# Fitting a nanobody to a charged and hydrophobic site on a DUF222 protein

The site on this target, a DUF222 domain-containing protein from an unclassified Microbacterium, posed a mixed chemical problem. Its helices and loops placed acidic and basic side chains beside hydrophobic ones, so a binder had to cover nonpolar surface without stranding a charge. All structures and outcomes here came from computation, and no affinity was measured.

Target sequence: MSTRPAAPRRRDTRSRGAVLRELERIRARIAALQAEELGLLARADAIAAEQTARVPSSAGREREMPLREMAAEVGTVLRRSDRVIQDRLHDATVLVTGFPATVAALRSGAIDTSHVR

Starting nanobody: QVQLVETGGGLVQAGGSLRLSCAASGRTIRTIPMAWFRQAPGTEREFVALILRSGNTIYADSVKGRFVISRDNDKNMAYLQMNSLKSEDTAIYYCGAIVNYGNLLGGSADSANYWGQGTQVTVSS

Predicted starting complex, target first:
Amino acid sequence: MSTRPAAPRRRDTRSRGAVLRELERIRARIAALQAEELGLLARADAIAAEQTARVPSSAGREREMPLREMAAEVGTVLRRSDRVIQDRLHDATVLVTGFPATVAALRSGAIDTSHVR
Amino acid sequence: QVQLVETGGGLVQAGGSLRLSCAASGRTIRTIPMAWFRQAPGTEREFVALILRSGNTIYADSVKGRFVISRDNDKNMAYLQMNSLKSEDTAIYYCGAIVNYGNLLGGSADSANYWGQGTQVTVSS
């Protein structure tokens, strides 16, 4: 059997079509990971809230420390400022508790974060 | 306590556009999620759009791609740009502020703690 150059006839069609299919697949996986990240951020927010509940209500600034500490630690992991992380923790809690259908759609890859924006 | 006043409603032909404004007073909205809801006669108040503290947004499926929620924290304003309007968009539009940090309230109309008086949008065919 002679060698067949598969590259010309398959390369152009397979390369274009394969790229498009892979882009679609990758976008769905990114959306699913972003839904997982929202769940983790909401959990981090809940942990900080539990720690705040143990601080006396009269303590003032000390009541802010659990959230600030959590945001700093998450910010080190995510390479984002403490302020950005505090906003994201709050947003994640709102999304997970108030908009579970949207989060489920993101987790399944039916939508992406541009739909959340 | 927050007071909200909607403006910008009116009569518009199908396919047209309107921009609703929501002026907040009493406190800054910088850290407050802001939402738009609407209610047609004989129906329940329905969610339209939400803008989060980060600037991230959520839209009802019926308005995605046509409506844009935004805010200007310096002016203490929220906005709803409505494009490609349909007769089904006819309703009273309410601006809402989600001030109580209630993780259990969900995305229903009960999530907003303060409401404006509403502004009428009527889309003629």

Residues are numbered sequentially along each chain, without an antibody numbering scheme. In the starting model, the binder's CDR2 lay against target Asp87, His90, Asp91, Val94, Leu95 and Phe99, flanked by CDR1 and CDR3. Each design was made from, and compared with, the best one so far, called the parent sequence.

## L105A/S111L

The L105A/S111L variant's engagement with the target likely intensified, and it became the parent sequence. Binder position 105 in CDR3 had no lasting contact as either residue. Ser111, in the same loop, had none either, but Leu111 reached target Phe99, a natural partner for an aliphatic side chain. That contact plausibly helped, although the pose also shifted and brought binder Ile58 against target Val116.

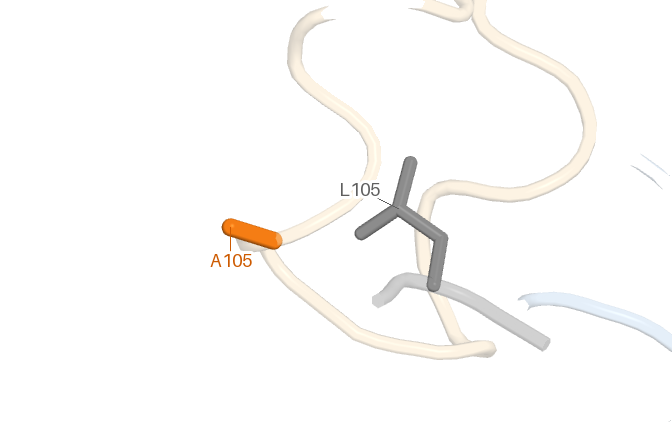
L105A, with the old binder laid onto the new pose and no target residue near enough to draw; close-ups show old side chains in gray, new ones in orange and target residues in blue. The close-ups each come from a single predicted structure, whose polar contacts are dashed; the discussion ignores those that don't recur across predictions.

## I58L/Y101Q

With I58L/Y101Q, predicted affinity improved over the parent sequence, and both changes were kept. In CDR2, Ile58 had touched target Leu95, Phe99 and Val116, whereas Leu58 met Phe99 and Thr102. In CDR3, Tyr101 had rested against target His90 and Thr93, while Gln101 only grazed His90. These sparser contacts did not explain the gain.

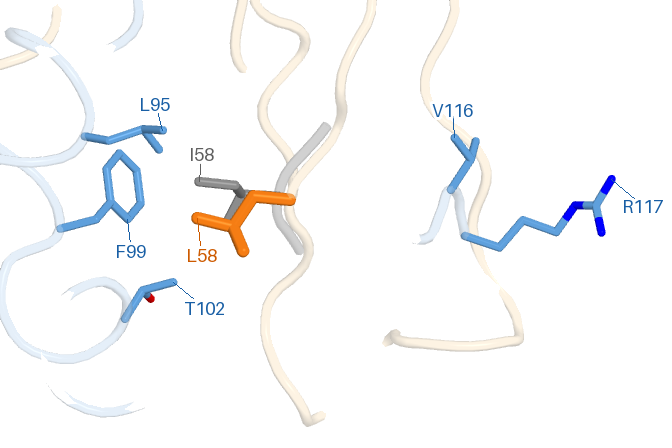
I58L beside target Leu95, Phe99, Thr102, Val116 and Arg117.

## R30E/P33G/N100Q

Following R30E/P33G/N100Q, the complex showed impaired predicted binding, and the changes were dropped. Glu30 in CDR1 removed the like-charge pairing of binder Arg30 with target Arg83 but made little contact itself. Gly33 gave up most of the proline's contact with target His90, while Gln100 in CDR3 leaned on that histidine more than Asn100 had. Glycine may have loosened CDR1, but no change was isolated.

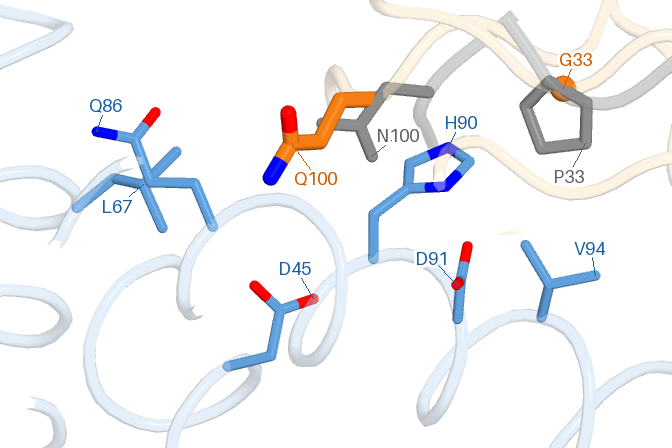
N100Q and P33G near target Gln86, His90, Asp91 and Val94.

## L52H/N100K

The L52H/N100K variant's engagement likely faded sharply, and it was discarded without yielding a reliable pose. Leu52 in CDR2 had nestled against target Asp91, Val94 and Leu95, a largely nonpolar spot that may suit histidine poorly. Lysine also put a charge where binder Asn100 had skimmed target His90. Either could have been responsible.

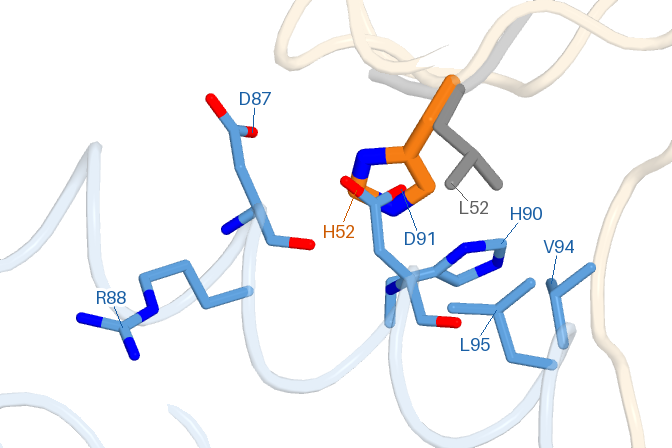
L52H, laid onto the earlier design's pose, near target Asp91, Val94 and Leu95.

## I98T/S108R

Predicted affinity fell far below that of the parent sequence with I98T/S108R, and neither CDR3 change was kept. Binder Ile98 had lain against target Val94, but the smaller, more polar threonine only brushed Val94 and His90. Ser108 had lightly touched target Thr97, and Arg108 found no steady partner. The design apparently traded hydrophobic contact for a charge it could not use.

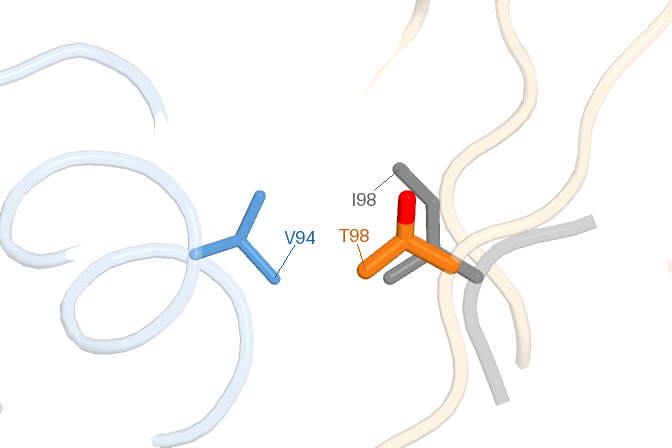
I98T beside target Val94.

## P33A/N103S

After P33A/N103S, predicted binding was essentially unchanged, and the parent sequence stayed. Ala33 in CDR1 touched target His90 more lightly than proline had, and CDR3 position 103 held no steady contact before or after. The proline ring therefore seemed dispensable in this background.

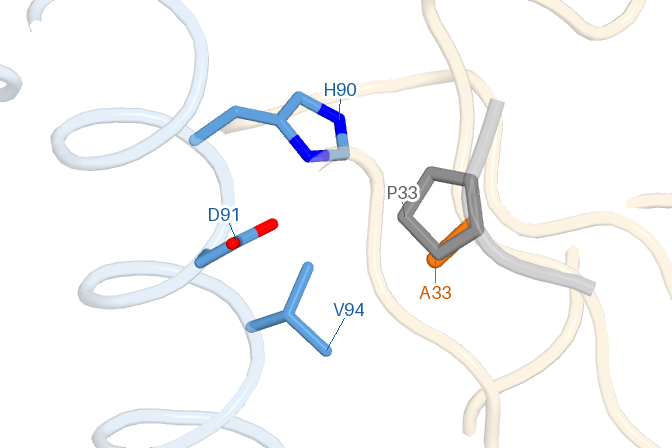
P33A near target His90, Asp91 and Val94.

## N100G/Q101Y/S108L

The N100G/Q101Y/S108L variant likely engaged the target more strongly, and all three CDR3 changes were carried forward. Where Asn100 had only grazed target His90, Gly100 made a backbone hydrogen bond to it, perhaps because losing the side chain let the loop approach. The restored Tyr101 went well beyond glutamine's faint contact, lying against target His90 and Thr93 and hydrogen-bonding to Asp45. Position 108 exchanged serine's light touch on target Thr97 for a leucine against Phe99.

Elsewhere, binder Arg30 gained a salt bridge to target Asp87, binder Leu58 reached target Leu95, and binder Leu104 met target Thr97. The credit belonged to the combination.

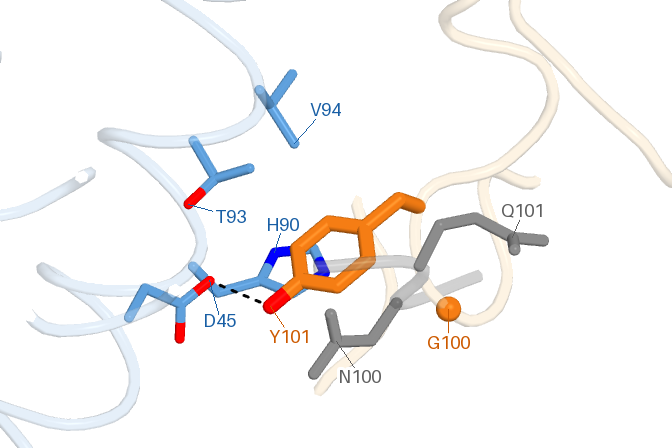
Q101Y and N100G with target Asp45, His90, Thr93 and Val94.

## R53Y/S54W

For R53Y/S54W, predicted affinity dropped steeply, no dependable pose emerged, and the parent sequence stood. In CDR2, Arg53 had lain along target Asp87 and His90, forming a salt bridge with Asp87 and a backbone hydrogen bond to Asp91. Ser54 had bonded to Asp91 through both backbone and side chain. Two aromatics removed the positive charge and probably crowded this acidic patch.

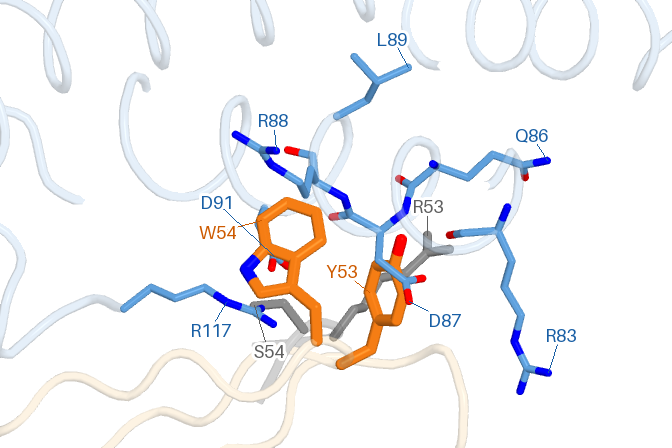
R53Y and S54W, laid onto the earlier design's pose, near target Arg83, Asp87, Arg88 and Asp91.

## L50I/Y101L

Following L50I/Y101L, modelled binding weakened, and the pair was set aside. Ile50 in CDR2 kept the leucine's contact with target Phe99. Leu101 still met target Thr93 but lost the tyrosine's contact with His90 and its hydrogen bond to Asp45, and binder Gly100 lost its bond to His90 too. Removing the ring and hydroxyl seemed the likelier cause, though the earlier design carrying Y101Q had improved, so tyrosine's value may depend on its neighbours.

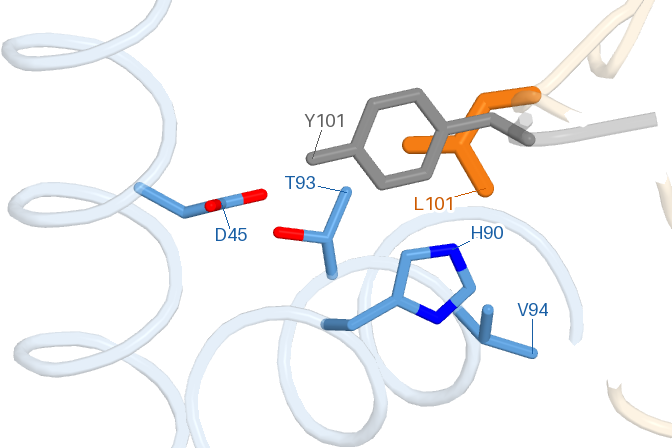
Y101L with target Asp45, His90, Thr93 and Val94.

## R53H/N56M

The R53H/N56M variant's engagement likely declined greatly, and these CDR2 changes were not retained. His53 touched target Asp87 and hydrogen-bonded to Asp91, but lacked the arginine's salt bridge. Met56 left the asparagine's partner, target Arg117, for Leu95 and Val116. Binder Ser54 lost its side-chain hydrogen bond, Arg30 its packing with target Arg83, and Tyr101 its contact with target His90. New contacts from binder Ile98 to target Val94 and Tyr101 to target Ala49 did not compensate. A shorter, mostly neutral histidine seemed a poor substitute beside the aspartates.

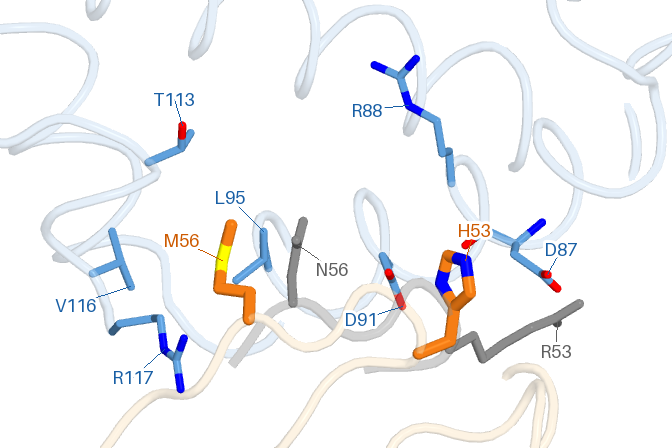
R53H and N56M near target Asp87, Asp91, Leu95, Val116 and Arg117.

## R53Y/L58I

With R53Y/L58I, predicted affinity was greatly diminished, and the design, which could not be placed with confidence, was dropped. Leu58 had covered target Leu95, Phe99 and Val116, but isoleucine had done the same in an earlier parent sequence. Suspicion thus fell mainly on Tyr53, which could not replace the arginine's charge pairing with target Asp87.

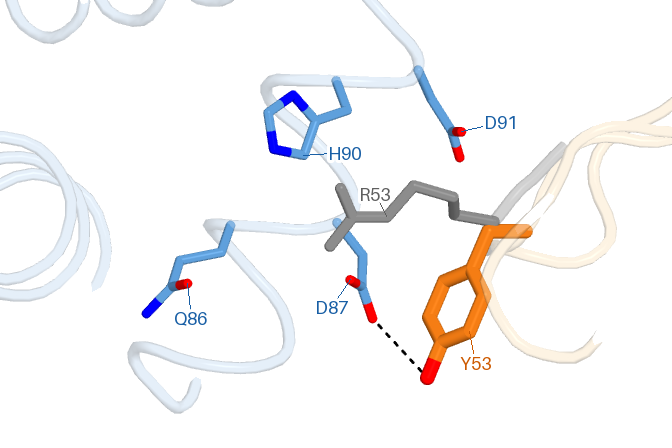
R53Y near target Gln86, Asp87, His90 and Asp91.

## R53N/S54W

After R53N/S54W, predicted binding was severely impaired, again without a trustworthy pose, and the parent sequence remained. Asparagine was too short and uncharged to reproduce the salt bridge to target Asp87, and tryptophan removed the hydroxyl that had bonded to target Asp91. Every replacement of binder Arg53 had fared very badly, although always alongside another change.

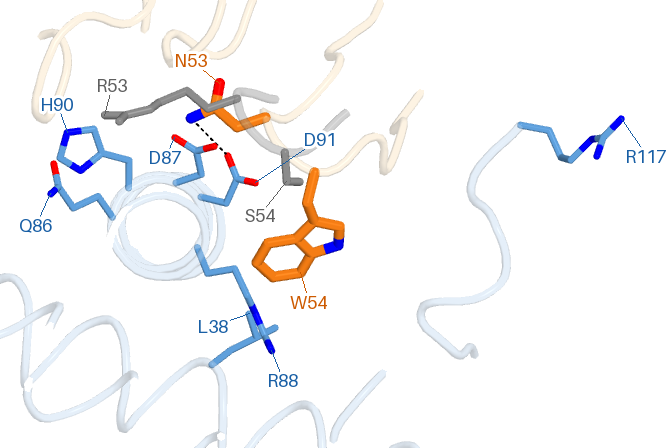
S54W and R53N near target Asp87, Arg88, His90 and Asp91.

## S54Q/L104Q

The S54Q/L104Q variant's engagement likely remained steady, and it was not adopted. Gln54 lost the serine's side-chain bond to target Asp91 but kept the backbone one and lay against Asp87 and Arg88. In CDR3, Gln104 gave up the leucine's contacts with target Val94 and Thr97. Binder Leu58 slipped off target Leu95, while binder Arg53 added a hydrogen bond to target His90 and packing with Asp91, and binder Leu111 reached target Gly98. Gains may have offset losses, and the serine hydroxyl did not appear essential.

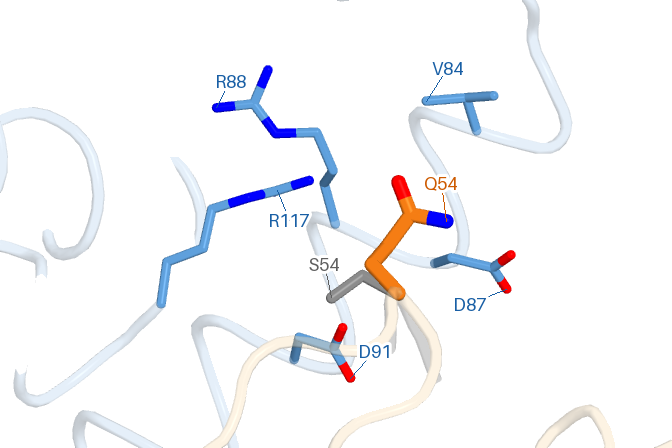
S54Q near target Asp87, Arg88 and Asp91.

## R30S/L52F

Predicted affinity slipped below that of the parent sequence with R30S/L52F, so neither change was kept. Ser30 lost the arginine's salt bridge to target Asp87 and its contact with Arg83. Phe52 met the same target residues as leucine, Asp91, Val94 and Leu95, yet binder Ser54 lost its backbone bond to Asp91 and binder Leu58 left Leu95. The larger ring may have displaced CDR2, but the missing salt bridge could equally explain the result.

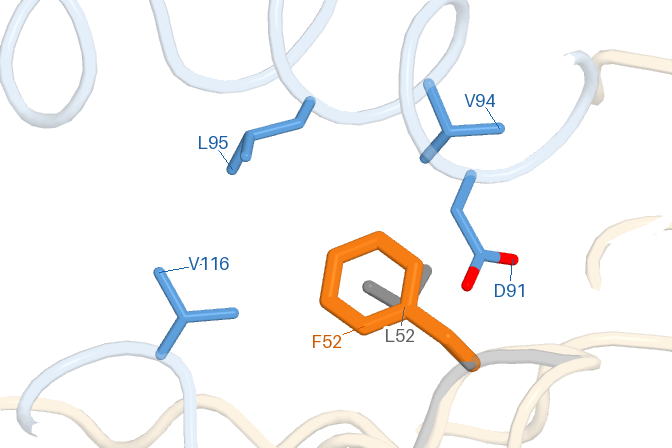
L52F with target Asp91, Val94, Leu95 and Val116.

## R30S/P33A

Following R30S/P33A, the complex showed weaker predicted binding and was passed over. Ser30 again had no steady partner, and Ala33 only skimmed target His90 and Val94. Binder Gly100 and Tyr101 lost hold of His90, and Leu58 of target Leu95, although binder Val99 gained a backbone bond to His90 and binder Leu50 and Ile98 met Val94. Since P33A had been tolerated earlier, losing Arg30 was the likelier cause. Its attraction to target Asp87 apparently outweighed any repulsion from Arg83.

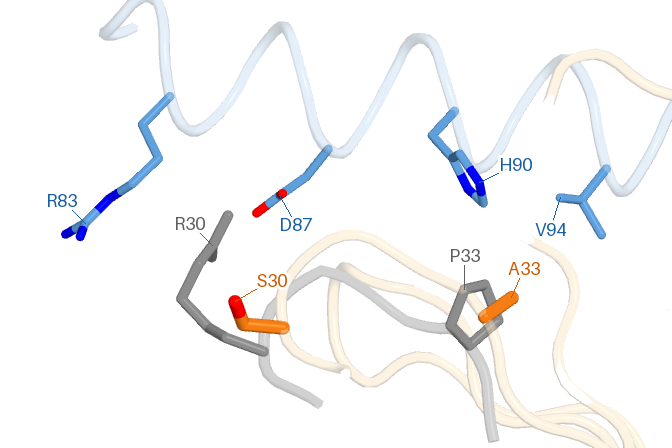
R30S and P33A near target Arg83, Asp87, His90 and Val94.

## T28P/N56Q

The T28P/N56Q variant's engagement likely strengthened, and it became the parent sequence. Position 28 in CDR1 made no lasting contact as either residue. In CDR2, Gln56 traded the asparagine's contact with target Arg117 for light touches on Leu95, Thr113 and Val116, and binder Leu104 additionally reached target Thr93. Proline may have stiffened CDR1, but the contacts offered no clear explanation.

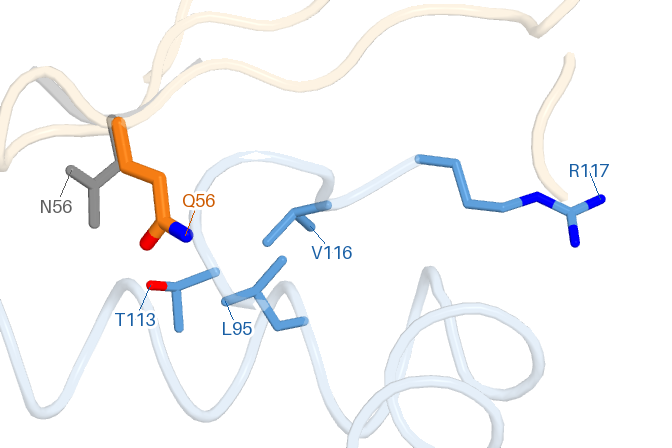
N56Q near target Leu95, Thr113, Val116 and Arg117.

## L52D/L108S

For L52D/L108S, predicted affinity fell far short of the parent sequence, and both changes were rejected. The binder took a different pose, in which Asp52 had left target Asp91, Val94 and Leu95 to lie against target Phe99, Pro100 and Ala101, hydrogen-bonding to target Ala101 and Thr102. Ser108 lost the leucine's contact with Phe99. Earlier parent sequences had carried that serine, so the likelier problem was a carboxylate placed beside Asp91 on a hydrophobic surface.

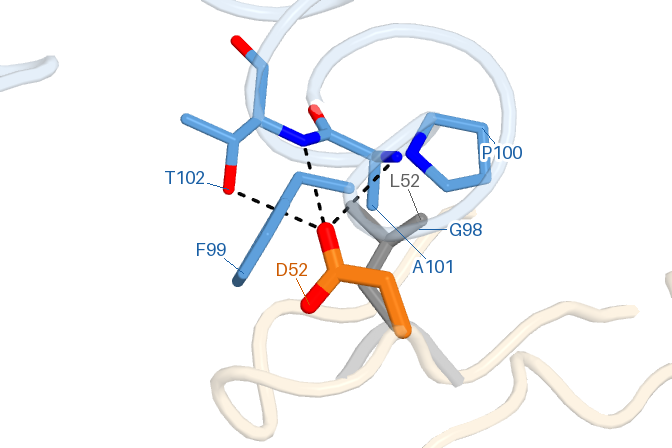
L52D, with the old binder laid onto the new pose, near target Gly98, Phe99, Pro100, Ala101 and Thr102.

## What this target wants from a binder

The best design overall carried T28P/N56Q/I58L/N100G/L105A/S108L/S111L. Its interface was modelled with confidence, and its predicted binding was far better than that of the starting nanobody.

Final sequence: QVQLVETGGGLVQAGGSLRLSCAASGRPIRTIPMAWFRQAPGTEREFVALILRSGQTLYADSVKGRFVISRDNDKNMAYLQMNSLKSEDTAIYYCGAIVGYGNLAGGLADLANYWGQGTQVTVSS

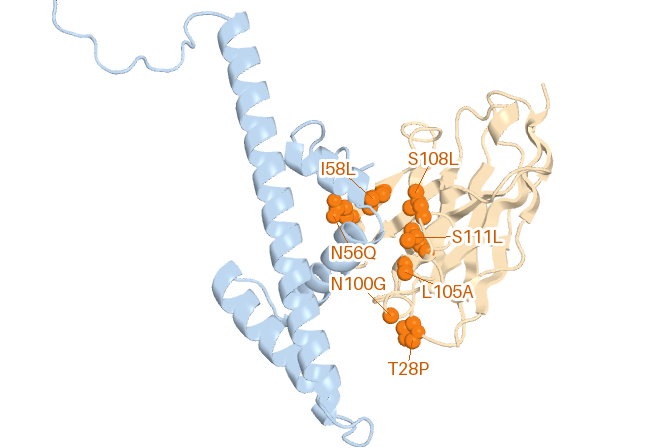
The final complex, with the target in pale blue, the binder in pale orange and side chains that differ from the start as orange spheres.

At the acidic patch, the predictions favored arginine at binder position 53, joined by Arg30, both pairing with target Asp87. Binder position 54 accepted serine or glutamine, each keeping a backbone bond to target Asp91. Beside it, Leu52 suited target Val94 and Leu95.

Around target Phe99, they favored a nonpolar cluster of binder Phe47, Leu50, Leu58, Leu108 and Leu111. At target His90, the preferred pairing was binder Gly100, offering its backbone, with Tyr101, whose hydroxyl reached target Asp45. Binder positions 33, 103 and 104 appeared more forgiving.

Because changes always came in groups, these preferences remained inferences. The predictions argued against replacing Arg53 or Arg30, putting tryptophan at 54, placing polar, charged or bulkier residues at 52, and combining a polar residue at 98 with a charge at 108.